The target is the mRNA interferase RelE/StbE from Chromatiaceae, a member of a family of bacterial toxins that cleave messenger RNA. Its site is a highly charged helical surface bordered by loops, and the binder is an antibody Fv.

Target sequence: MAHYQLKLHKDAAKFLRSLPARMRDRVRDKLDMLMDNPHDMQRLDVKPMVGENGLWRLRVGSIRLIYEVQEHYLVIYVVTAGNRGDVYKKRG

Starting design: VH: EVKLQESGGGLVQPGGSMKLSCVASGFTFSNAWMSWVRQSPEKGLEWVAEIQNKRNNYATHYAESVKGKFIISRDDSKSRLYLQMNSLRAEDTGIYYCVLDGKGADEPDYWGQGTSVTVSS VL: DIQLTQSPAFMAASPGEKVTITCSVSSSVSTDLFHWYQQKSETSPKPWIYGASNLVSGVPVRFSGSGSGTSYSLTISSMEAEDAATYYCQQKQSYPLTFGGGTKLEIK

The helical part of the site includes R22, M23, D25, R26, D29 and K30, with P20, G61 and S62 in loops. Numbering is sequential along each chain. Binder residues are marked heavy or light, and unmarked residues belong to the target. All structures and effects on binding are a computer model's judgments, not measurements. The starting design serves as the working design until a variant improves on it.

Problem. Light S30 grazes S62, light D32 rests against G61, and light S94 grazes P20. What does light S30Q+D32P+S94A do?

Solution. Predicted affinity falls. The proline lies against S62 and the glutamine brushes P20, but the alanine finds no steady partner. Light Q93 loses M23, so weaker nonpolar packing may be the cost.

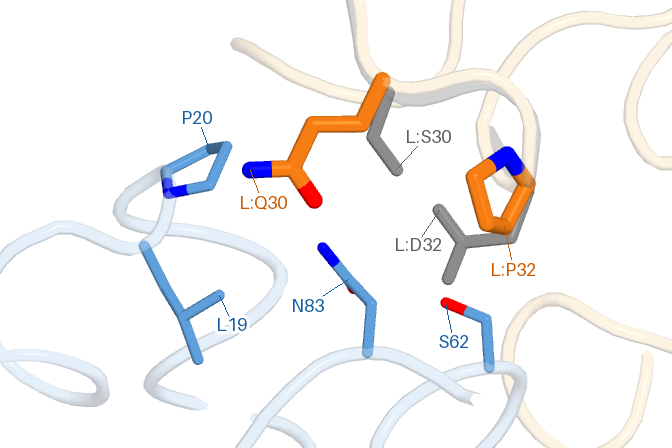
Light D32P+S30Q near L19, P20 and S62, with old side chains gray, new ones orange and target residues blue. In every panel, a dashed line is a polar contact in that particular model; a bond that most other predictions lack is treated as absent in the text.

Problem. Heavy R55 skims D29, D32, M33 and D36, while light D32 meets G61. How does heavy R55K + light D32Q fare?

Solution. The variant is much less likely to bind, by the model, which cannot place it reliably. Lysine keeps the charge but lacks arginine's broad hydrogen-bonding group. That may matter, although either change could be responsible.

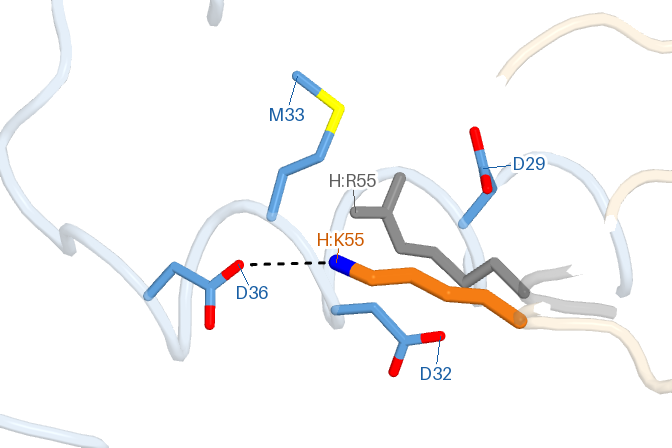
Heavy R55K with D29, D32, M33 and D36.

Problem. Heavy W33 lies across R22, D25 and R26, light Q93 contacts M23, and light L97 contacts R22. What follows from heavy W33A + light Q93S+L97Y?

Solution. Predicted affinity drops sharply, and no dependable pose emerges. Removing a large ring on one side of R22 while adding one on another plausibly spoils the fit.

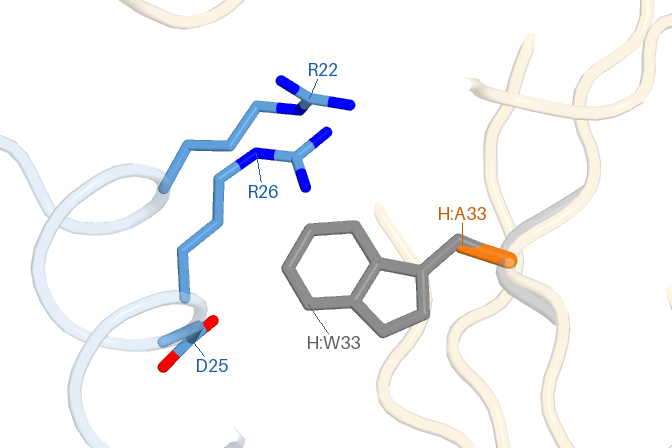
Heavy W33A, overlaid on the earlier pose, with R22, D25 and R26.

Problem. Heavy N56 is just within reach of D25 and D29, and heavy D101 forms salt bridges with R22 and R26. What is the effect of heavy N56K+D101A?

Solution. The pair is predicted to be deleterious. The lysine gains a salt bridge to D25, and heavy G102 and light Y95 gain hydrogen bonds. However, the alanine gives up both arginine bridges and light Q93 leaves M23, losses that apparently outweigh the gains.

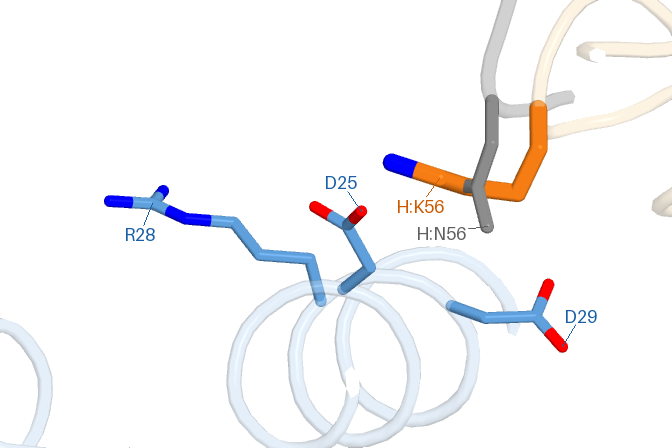
Heavy N56K with D25, R28 and D29.

Problem. Heavy W33 covers R22, D25 and R26, whereas light S30 only brushes S62. What about heavy W33T + light S30F?

Solution. The result is predicted to be roughly neutral, and the working design stays. The pose shifts: the threonine makes no steady contact, while the phenylalanine settles against L19, P20, M23 and I63. Heavy Q52 and heavy N53 lose their hydrogen bonds as salt bridges form elsewhere. These gains, including the new hydrophobic packing, may offset the missing tryptophan.

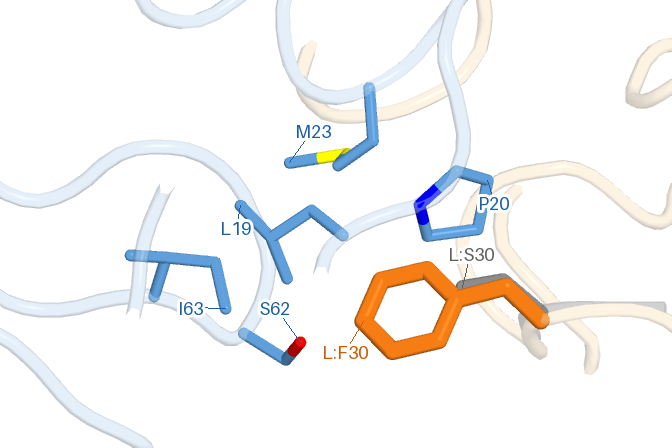
Light S30F with L19, P20, M23, S62 and I63.

Problem. Heavy D106 has no steady partner, and light L97 sits against R22. How does heavy D106Q + light L97Y compare?

Solution. Binding becomes far less likely, by the model, and the pose is uncertain. Tyrosine may be too bulky beside R22, though an indirect role for the aspartate cannot be excluded.

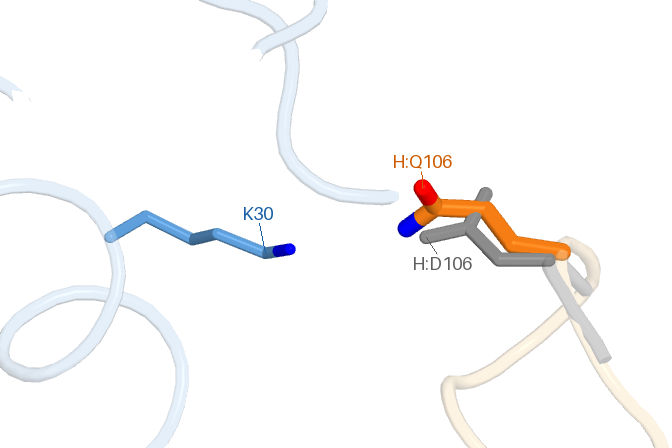
Heavy D106Q, overlaid on the earlier pose, with K30.

Problem. Heavy N53 hydrogen-bonds to D29, and heavy D101 pairs with R22 and R26. What happens with heavy N53S+D101N?

Solution. Predicted affinity rises, and this becomes the working design. Both new residues make only glancing contact, the serine with D29 and the asparagine with R22, while light S30 gains a hydrogen bond to S62. The contacts do not readily explain the improvement.

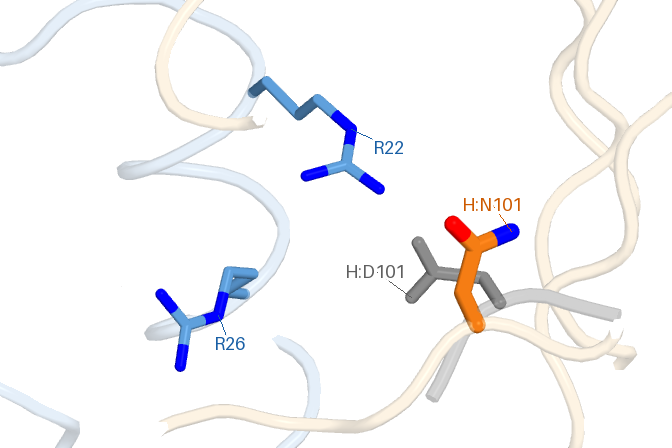
Heavy D101N with R22 and R26.

Problem. Light K92 hydrogen-bonds to R22 through its backbone, with the two positive charges close together, and light Q93 touches M23. What does light K92Q+Q93M do?

Solution. The changes are predicted to be beneficial and are carried forward. The glutamine keeps the backbone bond without the repulsion, and the methionine reaches both P20 and M23. Charge relief and better nonpolar packing could each contribute.

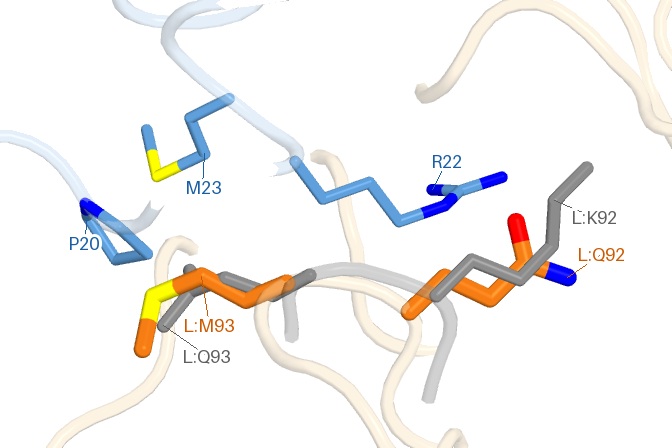
Light K92Q+Q93M with P20, R22 and M23.

Problem. Heavy G104 grazes R26, and light D32 now meets G61 and hydrogen-bonds to S62. How does heavy G104V + light D32E fare?

Solution. Predicted affinity falls steeply. The valine packs against R26 and the glutamate keeps the aspartate's contacts, but light M93 loses M23. Added bulk may push the binder off that patch, or the heavy loop may need glycine's flexibility.

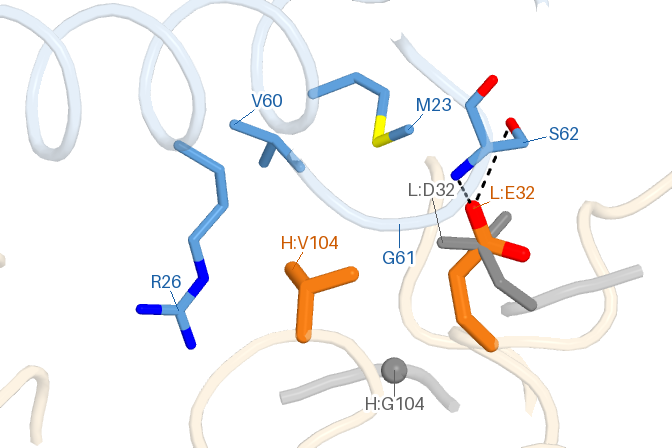
Light D32E and heavy G104V with M23, R26, G61 and S62.

Problem. Heavy S53 brushes D29, heavy K103 sits near the like-charged K30, and heavy D109 has no steady contact. What comes of heavy S53N+K103E+D109S?

Solution. This variant is more likely to bind, by the model, and becomes the working design. The restored asparagine hydrogen-bonds to D29, the glutamate bridges R26 and K30, and the serine stays out of contact. Heavy N56 gains a bond to the D25 backbone, while heavy R55 loses a bridge to D36. Turning repulsion into attraction is a likely reason, though that change is not tested alone.

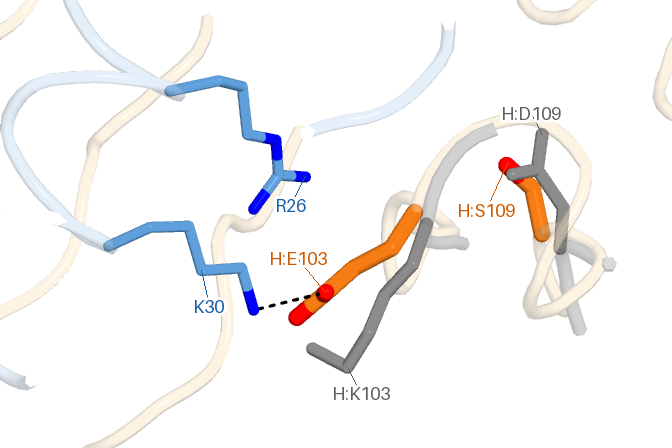
Heavy K103E+D109S with R26 and K30.

Problem. Light D32 rests on G61 and light Y95 on R22. What is the effect of light D32S+Y95N?

Solution. It is predicted to be strongly deleterious. The binder adopts a different pose, with the serine bonding to the L8 backbone and the asparagine meeting R17 and R24. The tyrosine ring may have helped hold the original orientation.

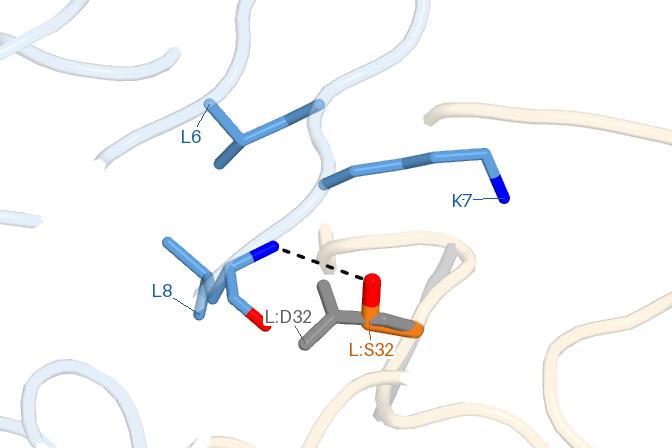
Light D32S with L6, K7 and L8.

Problem. Heavy N101 lightly touches R22 and R26, and light Y95 lies against R22. What about heavy N101F + light Y95T?

Solution. Predicted affinity plunges, leaving no trustworthy pose. The phenylalanine may crowd the arginines, and threonine probably cannot replace tyrosine's flat face against R22.

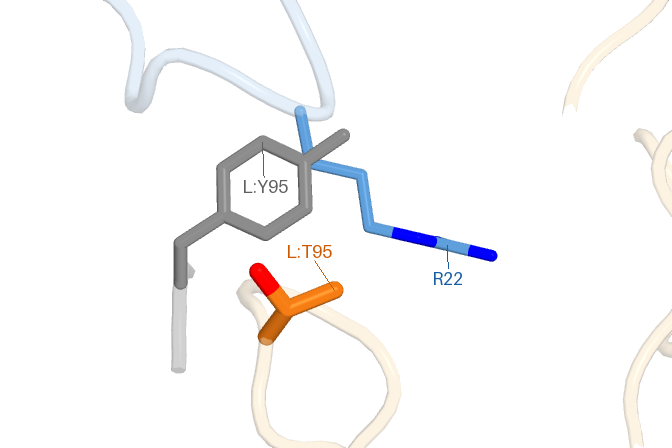
Light Y95T with R22.

Problem. Heavy W33 spans R22, D25 and R26, and the backbone of heavy G102 hydrogen-bonds to R26. How does heavy W33S+G102Q compare?

Solution. The model finds binding much less likely and settles on no pose. The tryptophan's surface is lost without an added hydrophobic contact like the earlier light F30, and replacing the glycine may also strain its loop.

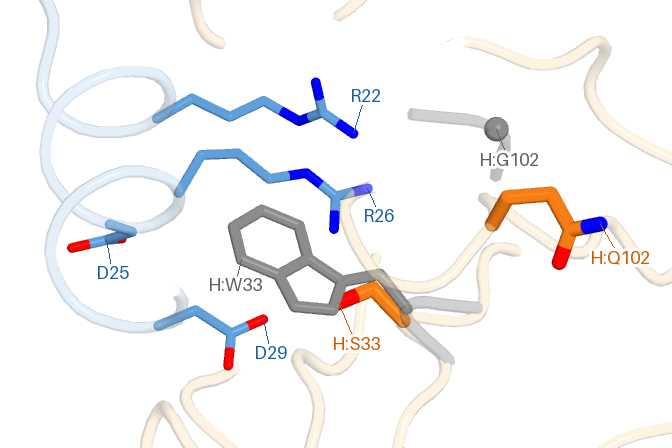
Heavy W33S+G102Q, overlaid on the earlier pose, with R22, D25, R26 and D29.

Problem. Light Q92 bonds to R22 through its backbone, while light Y95 and light L97 flank the same arginine. What does light Q92D+Y95R+L97Y do?

Solution. A large fall in affinity is predicted, with no reliable placement. The new arginine could repel R22, and the tyrosine could crowd it. Every variant carrying light L97Y fares this way, but always alongside other changes.

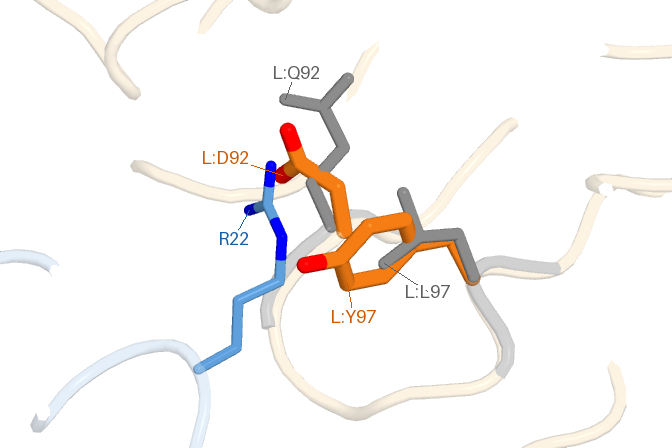
Light Q92D+L97Y, overlaid on the earlier pose, with R22.

Problem. Heavy E103 bridges R26 and K30, and light M93 covers P20 and M23. What follows from heavy E103Q + light M93D?

Solution. The pair is predicted to be highly deleterious. The glutamine merely brushes K30, and the aspartate hardly reaches R22 and M23. Losing the salt bridges and the nonpolar packing together probably explains the drop.

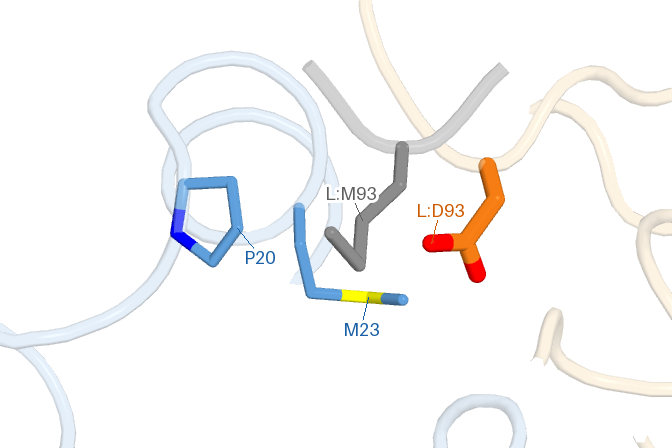
Light M93D with P20 and M23.

Problem. Heavy G102 makes a backbone bond to R26, light D32 meets G61, and light S94 skims P20. How does heavy G102E + light D32N+S94T fare?

Solution. Predicted affinity falls a long way. The changed positions keep their contacts, but heavy E103 loses its bridge to K30 and heavy N56 leaves D29. A side chain in place of the glycine may displace the neighboring glutamate.

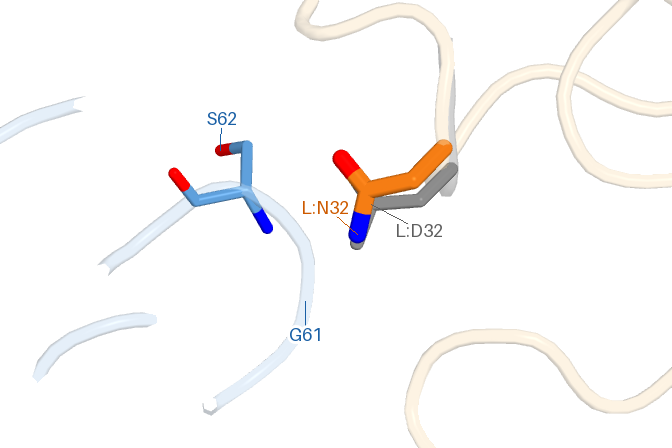
Light D32N with G61 and S62.

Problem. Heavy N101 grazes R22 and R26, heavy E107 has no steady partner, and light L33 touches M23. What happens with heavy N101A+E107D + light L33F?

Solution. The variant is less likely to bind, by the model. All three positions keep much the same contacts. Light D32 gains a bond to the S62 backbone and heavy N56 loses D29, leaving the cause unclear.

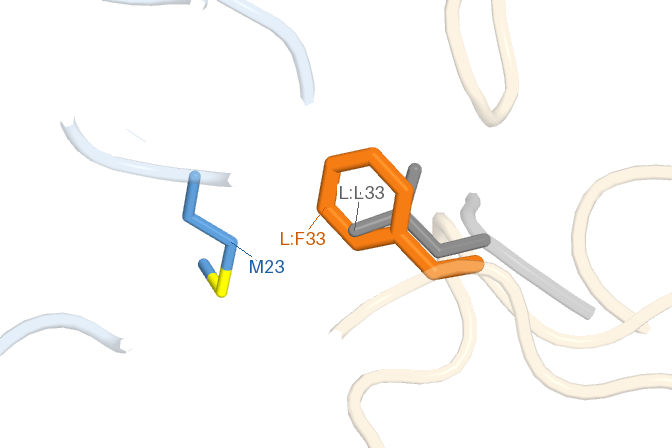
Light L33F with M23.

Problem. Heavy R55 now bridges D29 and lies against D32 and M33, near the like-charged R43, while heavy N101 skims R22 and R26. What is the effect of heavy R55K+N101D?

Solution. Predicted affinity drops heavily, and no convincing pose is found. The starting design accommodates heavy D101, and both variants with heavy R55K lose their pose, so suspicion falls on the lysine. The aspartate could still be unwelcome near the newer heavy E103.

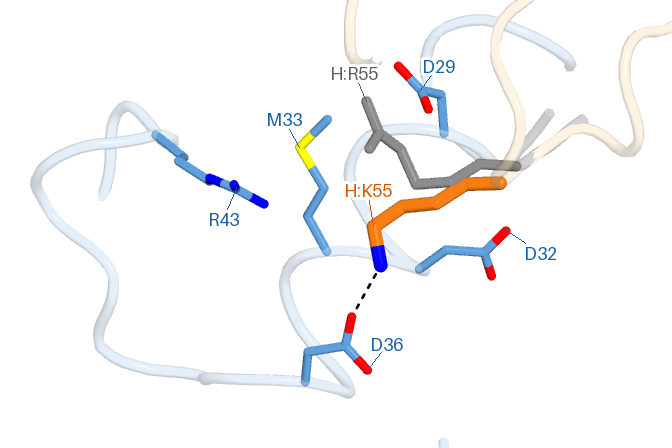
Heavy R55K with D29, D32, M33, D36 and R43.

The best design carries heavy D101N+K103E+D109S and light K92Q+Q93M. It is predicted to bind far better than the start, with a confidently modelled interface.

Final design: VH: EVKLQESGGGLVQPGGSMKLSCVASGFTFSNAWMSWVRQSPEKGLEWVAEIQNKRNNYATHYAESVKGKFIISRDDSKSRLYLQMNSLRAEDTGIYYCVLNGEGADEPSYWGQGTSVTVSS VL: DIQLTQSPAFMAASPGEKVTITCSVSSSVSTDLFHWYQQKSETSPKPWIYGASNLVSGVPVRFSGSGSGTSYSLTISSMEAEDAATYYCQQQMSYPLTFGGGTKLEIK

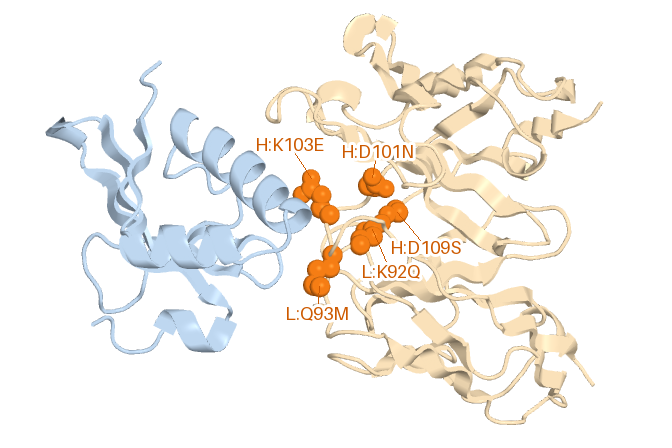
The final complex, with the target pale blue, the binder pale orange and side chains that differ from the start as orange spheres.

For this target, the predictions favor enclosing R22 with aromatic heavy W33 and light Y95, aliphatic light L97, acidic heavy E50 and neutral light Q92. They favor an acid at heavy 103 for R26 and K30, next to neutral heavy N101 and flexible heavy G102 and G104. The acidic D25 and D29 suit the amides of heavy Q52, N53 and N56, along with the arginine at heavy 55. P20 and M23 suit nonpolar side chains such as light M93 and L33, with light S30 and D32 meeting the loop at G61 and S62.

The predictions argue against positive charge near R22 or K30, tyrosine at light 97, lysine at heavy 55, replacing light D32 or the two heavy glycines, and removing either aromatic ring without compensation. Because every variant combines changes, each of these preferences remains an inference.